Designing a nanobody against a bacterial ABM domain

A phenylalanine on a beta strand marked the middle of this site, with helices lining a hydrophobic pocket on one side and charged residues following it along the chain. The target was a bacterial ABM domain-containing protein, and the binder was a nanobody. All structures and all effects on binding were computational predictions, not experimental measurements.

Target sequence: MYGLIGRMLSVDGQRDALLDLLLEGTGEMPGCVSYIVARDPKDPNGIWITEVWETQAHHMASLKLPAVQTTIAKARPIIAGFAERFETEPVLRS

Starting nanobody: DVQLQASGGGSVQAGGSLRLSCVASQNILPNANMGWYRQVPGSQRERVALINVRRTKYAGSVEGRFTISRDNAKNSIYLQMNNLKPEDSAVYYCRAHSFATYWGQGTQVTVSS

Computed backbone of the complex, before any changes:
């Protein structure tokens, strides 16, 4: 299992538009176990993204999917930056 | 496919200065989180400095001597290393992260007493 916990920052006033793009573009990704986007309640531009993948290679391959590429292209002008990023080893309930 | 190219390493005497550069092969994304790491043989890579849209952070051992900076127009980051010490000798790696994490090849820094 390969996990990611990251915080992305939107341009002012564009957080919900960025959330909508992320949810549209990540619906069907091979090897994705979980993909959760959340508002940061302490930062009006902050988005937390919690991801679980079968392997790191599945995560890297997902970035080449046409739907993901389209989402990245639409999101670029409303992403202000990338902040925290943590790699994890998820443990699933048996 | 994104490649990071680190350069500017070399040999200097203690108290000297070096400036490392890291250039990305293509525009990764606006304001990617970027950083410098270093590794001595037999040890894990340690974070030396990072820069994101909000702030810079430094390892305590280099604070006040090293400065990270970014030039988004050139897809580059830099590490200005002043008052170098023998314990700063290591292979230095640049890292960028956006939707994925990318590592550069190392550049050797050697500080002699």
């Amino acid at each position: 299992m390969y996990g990611l916990i990251g915080r992305m920052l939107s341009v002012d006033g564009q957080r919900d538009a960025l959330l909508d793009l992320l949810l549209e573009g990540t619906g069907e990704m091979p090897g994705c176990v979980s993909y959760i986007v959340a508002r940061d309640p302490k930062d009006p531009n902050g988005i937390w993204i919690t991801e679980v993948w079968e392997t790191q290679a599945h995560h890297m391959a997902s970035l080449k999917l046409p739907a993901v590429q389209t989402t990245i292209a639409k999101a670029r002008p409303i992403i202000a930056g990338f902040a925290e990023r943590f790699e994890t080893e998820p443990v699933l309930r048996s | 496919d994104v490649q990071l190219q680190a350069s500017g390493g070399g040999s200097v005497q203690a108290g000297g200065s070096l400036r490392l550069s890291c250039v990305a092969s293509q525009n990764i994304l606006p304001n990617a989180n970027m950083g410098w790491y270093r590794q001595v043989p037999g040890s894990q890579r340690e974070r030396v400095a990072l820069i994101n849209v909000r702030r810079t952070k430094y390892a305590g051992s280099v604070e006040g001597r090293f400065t990270i900076s970014r030039d988004n127009a050139k897809n580059s980051i830099y590490l200005q290393m002043n008052n170098l010490k023998p314990e700063d000798s290591a292979v230095y790696y640049c890292r960028a992260h956006s939707f994925a994490t990318y590592w550069g090849q190392g550049t050797q820094v050697t500080v002699s007493s």

Numbering runs sequentially along each chain and follows no antibody scheme. That phenylalanine was the target's Phe82. In the starting model, the nanobody's CDR1 and CDR3 loops both rested on it, Phe99 of CDR3 occupied the pocket, and Arg54 of CDR2 formed a salt bridge with the target's Asp43. Each variant was built on the best design so far, the baseline, and compared with it. Mutations always refer to the nanobody.

We began in CDR3 with tyrosine 102 to arginine, which was disfavored by the calculation. The tyrosine had made no steady contact with the target, yet with arginine the model could no longer place the nanobody confidently. The contacts offered no explanation.

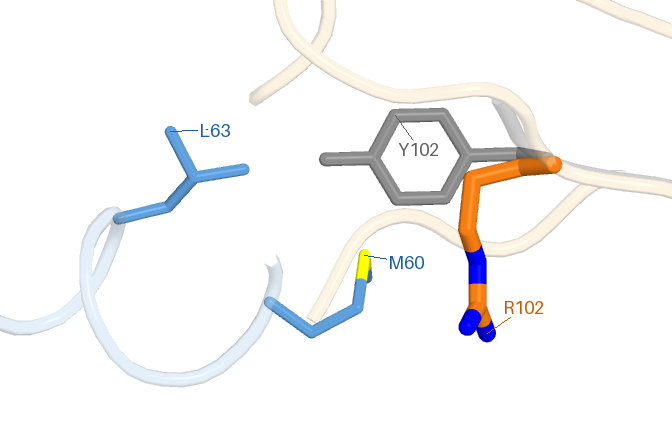
Tyrosine 102 to arginine near the target's Met60 and Leu63, with the old side chain gray, the new one orange and target residues blue. In every panel, a dashed line is a polar contact in that particular model; the text counts only contacts that most of the models share.

Tyrosine 102 to methionine was predicted to destabilize the complex too, and again the pose was uncertain. Since a charged and a nonpolar replacement fared alike, the aromatic ring may have been supporting the loop itself.

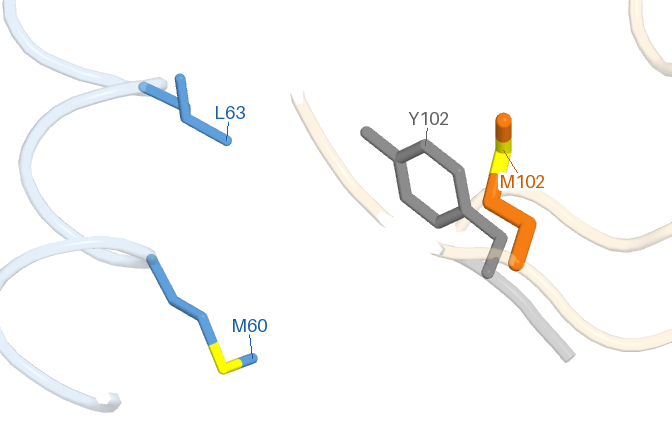
Tyrosine 102 to methionine, with the target's Met60 and Leu63.

In CDR1, alanine 32 to arginine was paired with asparagine 33 to serine, and the calculation disfavored the pair. Ala32 had only grazed the target's Phe82, while Asn33 had packed against it and hydrogen bonded to the backbone of Ala83. No reliable pose emerged. Crowding by arginine or the shorter reach of serine could have been responsible.

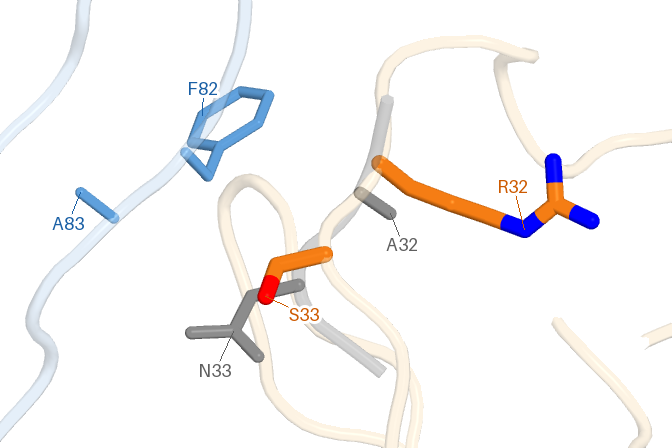
Alanine 32 to arginine and asparagine 33 to serine, beside the target's Phe82 and Ala83.

Serine 98 to glycine, in CDR3, was predicted to be destabilizing. The serine had rested on the target's Phe82, and without it the placement became uncertain. Glycine removes the side chain and loosens the backbone, and either might have unsettled the loop.

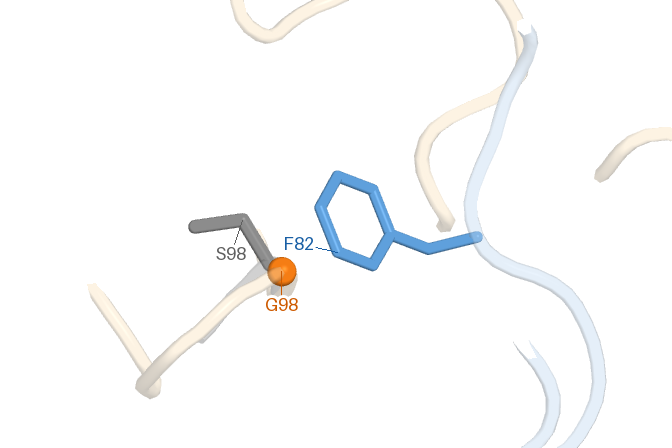
Serine 98 to glycine, next to the target's Phe82.

Proline 30 to threonine with alanine 32 to threonine was also disfavored. Both CDR1 residues had been peripheral, the proline brushing the target's Arg76, Ala80 and Gly81, and the alanine brushing Phe82. The model found no convincing arrangement, perhaps because the loop's shape depended on one of them. The original sequence remained the baseline.

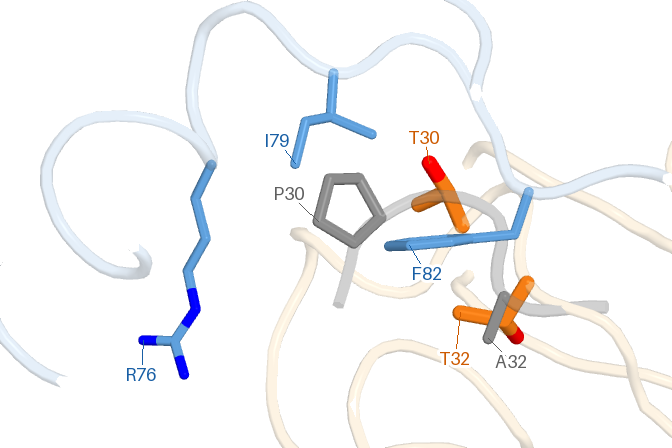
Proline 30 and alanine 32, each changed to threonine, with the target's Arg76, Ile79 and Phe82.

Threonine 101 to isoleucine, in CDR3, was predicted to stabilize the complex and became the baseline. Threonine had hydrogen bonded to the target's Arg85, whereas isoleucine packed against it. An arginine has a stretch of hydrocarbon below its charged tip, which plausibly suited a nonpolar neighbor. Other contacts shifted as well: the nanobody's Asn33 moved its hydrogen bond from the backbone of Ala83 to that of Phe82, His97 gained packing on Phe82, and CDR2 lost some contact with Leu9 and Gly81.

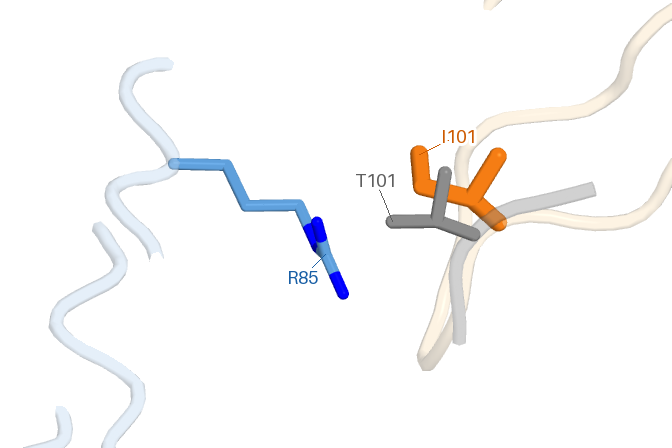
Threonine 101 to isoleucine, beside the target's Arg85.

Next came asparagine 31 to isoleucine with phenylalanine 99 to tryptophan. The calculation favored this variant, and both mutations were carried forward. In CDR1, Asn31 had hydrogen bonded to the target's backbone at Arg76 and Ile79, and isoleucine gave up those bonds while packing on Ile79 and Phe82. In the pocket, Phe99 had touched the target's Met8, Leu63, Ile72, Ile79 and Phe82. Tryptophan kept them all and also reached Leu22. The larger ring probably filled the pocket better, though the credit could not be divided between the mutations.

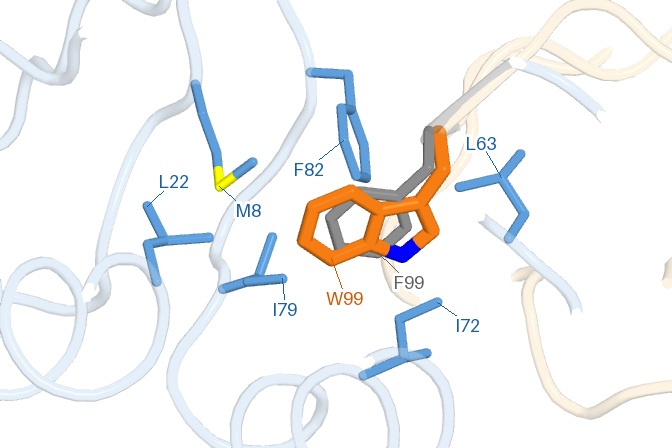
Phenylalanine 99 to tryptophan, among the target's Met8, Leu22, Leu63, Ile72, Ile79 and Phe82.

Valine 53 to isoleucine, in CDR2, left the predicted stability essentially unchanged and was not kept. Either side chain just skimmed the target's Ala80, so the extra carbon apparently found little to do.

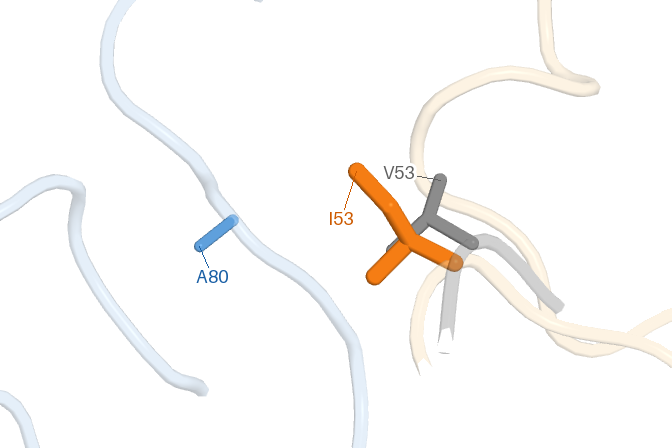
Valine 53 to isoleucine, near the target's Ala80.

Valine 53 to isoleucine then returned alongside histidine 97 to aspartate and serine 98 to phenylalanine. This variant was strongly favored by the calculation, and all three mutations entered the baseline. Ile53 still made only glancing contacts and had been neutral alone, which pointed to the two CDR3 changes without separating them. His97 had packed on the target's Phe82 and Arg85. Aspartate instead lay against Glu84 and Arg85 and hydrogen bonded to the backbone of Arg85. Phe98 packed on Phe82, as serine had, but offered a whole aromatic ring and added a bond from its own backbone to Arg85.

Meanwhile the nanobody's Ile31 traded its packing on Phe82 for Arg76, Ala80 and Gly81, and Asn33 lost its bond to Phe82. A reasonable reading was that CDR3 now covered the target's ring better and was fastened more firmly at Arg85.

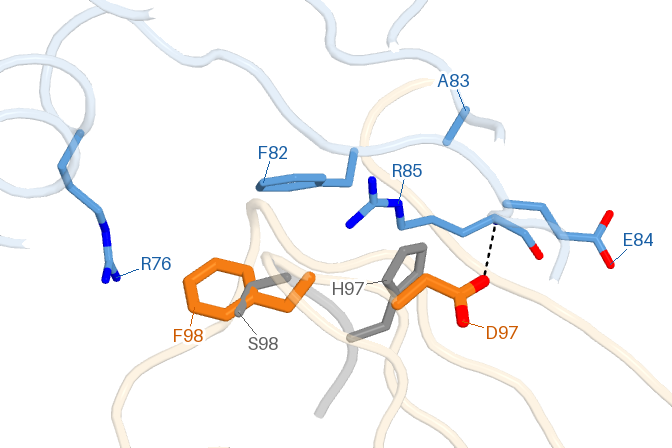
Histidine 97 to aspartate and serine 98 to phenylalanine, with the target's Arg76, Phe82, Ala83, Glu84 and Arg85.

The calculation disfavored aspartate 97 to glutamate. The longer side chain kept the charge and the hydrogen bond to the target's Arg85 backbone, but no longer packed on Glu84. The nanobody's Asn33 also left Glu84, while gaining a bond to the Ala83 backbone. Length therefore seemed to matter in this spot.

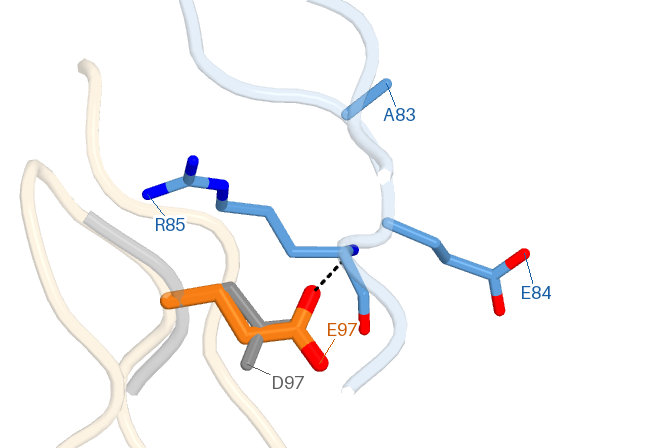
Aspartate 97 to glutamate, with the target's Ala83, Glu84 and Arg85.

Asparagine 33 to valine was predicted to destabilize the complex. In this baseline the asparagine lay against the target's Ala83 and Glu84, and valine touched only Ala83. Farther off, the nanobody's Arg54 lost both its packing on Leu9 and its salt bridge with Asp43. A branched, nonpolar residue may have fitted poorly beside the glutamate and shifted the neighboring loop.

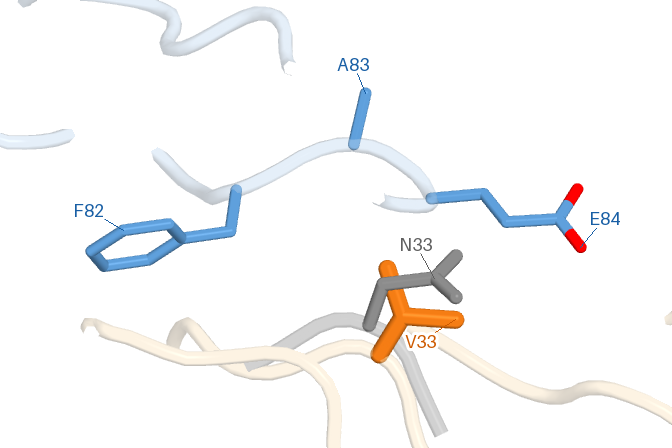
Asparagine 33 to valine, with the target's Phe82, Ala83 and Glu84.

Isoleucine 53 to glutamine together with isoleucine 101 to asparagine was disfavored. Position 53 went from light contact with the target's Leu9, Ala80 and Gly81 to Ala80 alone. Ile101 had packed on Leu4, Arg85 and Glu87, while asparagine kept Glu87, bonded to the Arg85 backbone and lost Leu4. Glutamine may have contributed, but the result echoed the earlier preference for isoleucine over polar threonine at 101.

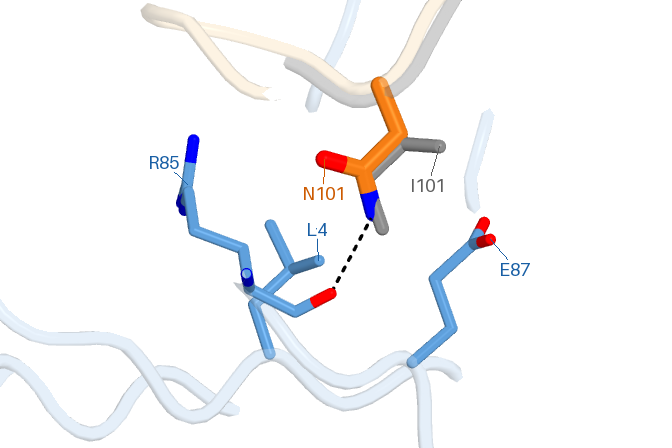
Isoleucine 101 to asparagine, with the target's Leu4, Arg85 and Glu87.

For leucine 50 to methionine, in CDR2, the calculation showed no clear preference, so leucine stayed. It had packed on the target's Glu84, which methionine hardly reached. That contact apparently carried little weight.

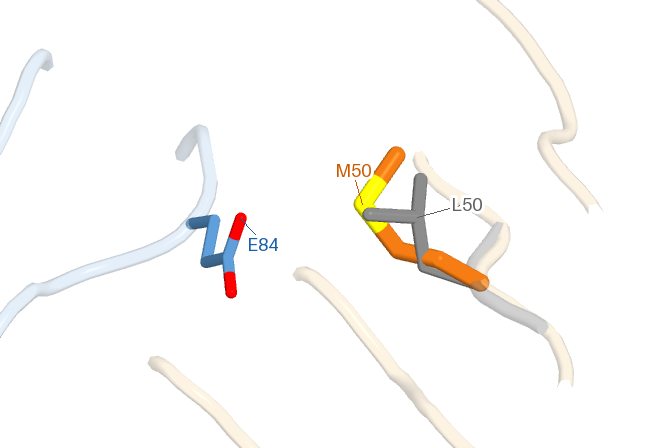
Leucine 50 to methionine, near the target's Glu84.

Isoleucine 53 to valine with isoleucine 101 to proline came out about level with the baseline and was not adopted. Valine packed on the target's Ala80 and Gly81. Proline gave up Arg85 but held Leu4 and Glu87, and the nanobody's Arg95 gained a salt bridge with Glu87. Trp99 lost a backbone hydrogen bond to the target's His59. Gains and losses may have cancelled, with proline preserving the nonpolar contact on Leu4 that asparagine had lacked.

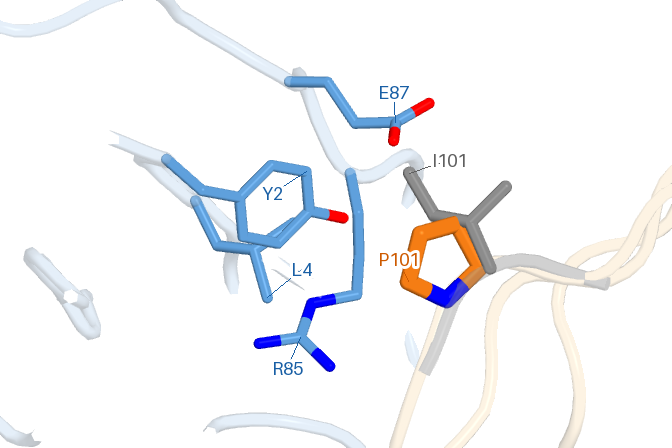
Isoleucine 101 to proline, with the target's Tyr2, Leu4, Arg85 and Glu87.

Isoleucine 53 to phenylalanine was predicted neither to stabilize nor to destabilize the complex appreciably, and isoleucine remained. The ring turned light touches on the target's Leu9, Ala80 and Gly81 into real packing. However, the nanobody's Arg54 came off Leu9, and Asp97 lost its bond to Arg85. Closer contact at one position did not add up to a better interface.

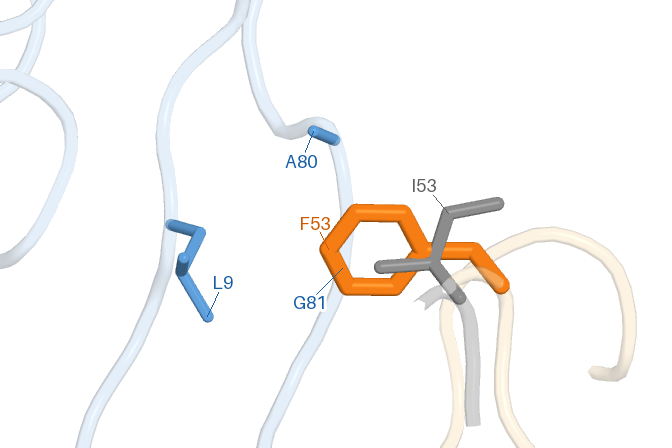
Isoleucine 53 to phenylalanine, with the target's Leu9, Ala80 and Gly81.

Combining asparagine 33 to leucine with aspartate 97 to asparagine was predicted to be destabilizing. Both positions lost their packing on the target's Glu84. Leu33 kept only Ala83, and Asn97, though still against Arg85, moved its hydrogen bond to the Ala83 backbone. Ile101 also lost Leu4. Removing a negative charge near Arg85 might have hurt, but so might another nonpolar residue at 33.

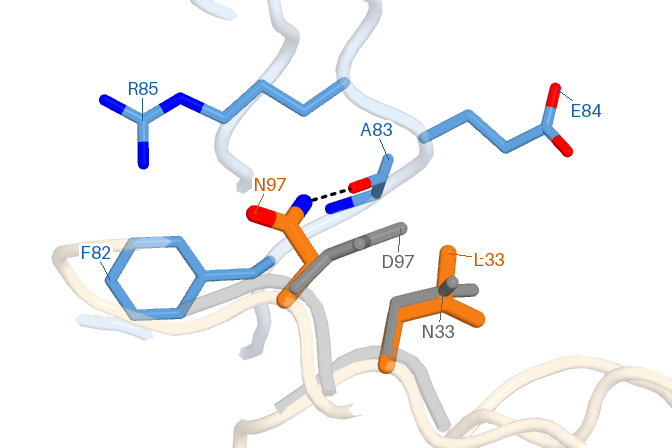
Asparagine 33 to leucine and aspartate 97 to asparagine, with the target's Phe82, Ala83, Glu84 and Arg85.

Another variant carried asparagine 33 to arginine, phenylalanine 98 to tryptophan and tryptophan 99 to tyrosine, and it was disfavored by the calculation. Arg33 bonded to the target's Ala83 backbone but left Glu84. Trp98 stayed on Phe82 without the backbone bond to Arg85, and Tyr99 lost Met8, Leu22, Ile79 and the bond to His59. The salt bridge from the nanobody's framework Arg47 to Glu84 disappeared too. A smaller, more polar ring in the hydrophobic pocket was a likely cost, though only one of several.

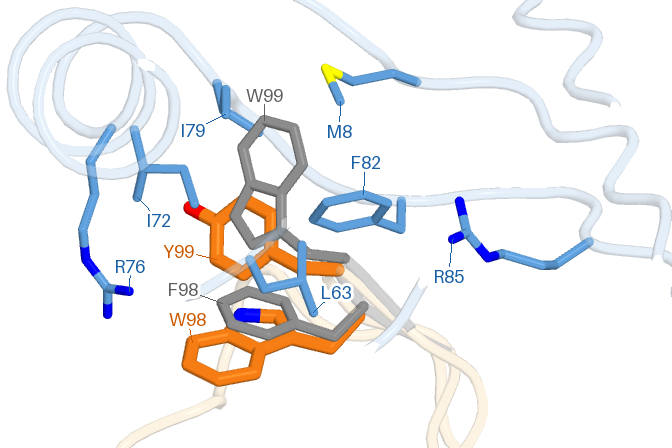
Phenylalanine 98 to tryptophan and tryptophan 99 to tyrosine, with the target's Met8, Leu63, Ile72, Arg76, Ile79, Phe82 and Arg85.

Arginine 95 to lysine with phenylalanine 98 to leucine made little difference to the predicted stability, and the baseline stood. Lysine preserved the arginine's hydrogen bond to the target's Arg85 backbone. Leucine, like phenylalanine, packed on Phe82 and bonded to Arg85 through its backbone. This suggested that position 98 could manage with a sizeable nonpolar side chain that was not aromatic.

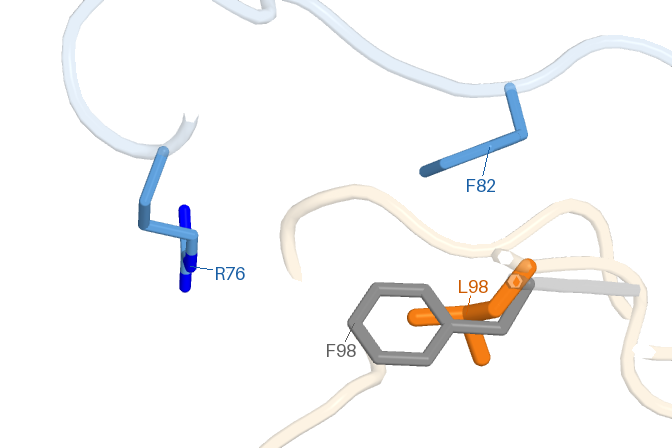
Phenylalanine 98 to leucine, with the target's Arg76 and Phe82.

Arginine 95 to asparagine was predicted to destabilize the complex. The hydrogen bond to the target's Arg85 backbone vanished, leaving this CDR3 position without any steady contact. Arginine and lysine are both long and positively charged, so asparagine probably lacked the reach, the charge or both.

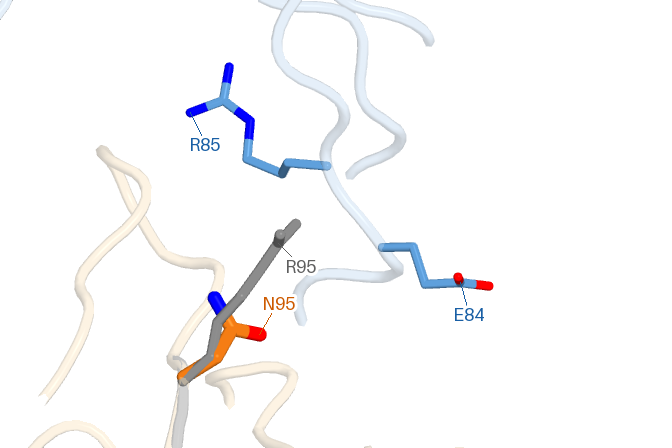
Arginine 95 to asparagine, near the target's Glu84 and Arg85.

The best design overall was thus the baseline carrying Ile31, Ile53, Asp97, Phe98, Trp99 and Ile101. The calculation favored it over the starting nanobody by a wide margin, and its modelled interface was confident.

Final nanobody: DVQLQASGGGSVQAGGSLRLSCVASQNILPIANMGWYRQVPGSQRERVALINIRRTKYAGSVEGRFTISRDNAKNSIYLQMNNLKPEDSAVYYCRADFWAIYWGQGTQVTVSS

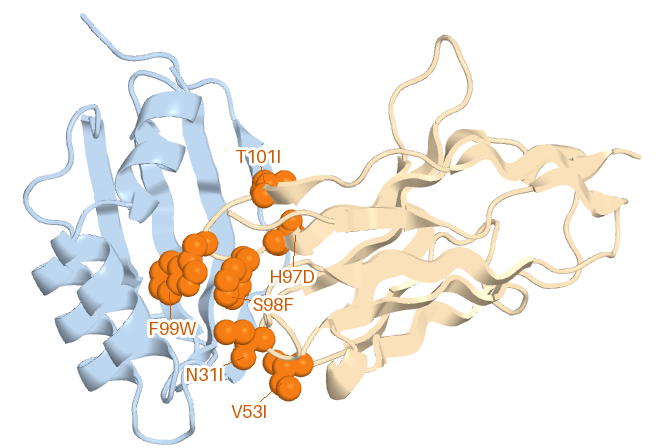
The whole final complex, with the target pale blue, the nanobody pale orange and the side chains that differ from the start as orange spheres.

So what did this target want from a binder? The predictions favored a hydrophobic center supplied mainly by CDR3: tryptophan at 99 in the pocket lined by the target's Met8, Leu22, Leu63, Ile72, Ile79 and Phe82, phenylalanine or leucine at 98 against Phe82, and a nonpolar residue at 101 toward Leu4. Isoleucine at 31 covered the adjoining surface at Arg76 and Ile79 to Gly81. Along the target's Ala83, Glu84 and Arg85, they favored polar residues of suitable length, namely asparagine at 33, aspartate at 97, and arginine or lysine at 95. The nanobody's Arg47 and Arg54 supplied salt bridges to Glu84 and Asp43, although neither was mutated. Position 53 accepted several nonpolar side chains, and position 50 accepted methionine.

The predictions went against lengthening Asp97, shortening Arg95 to asparagine and replacing Asn33, and against variants with a polar residue at 101 or tyrosine at 99. In the starting design they also disfavored glycine at 98, the replacement of Tyr102 and the paired changes involving Pro30 or Ala32, a reason for care even with residues that hardly touch the target.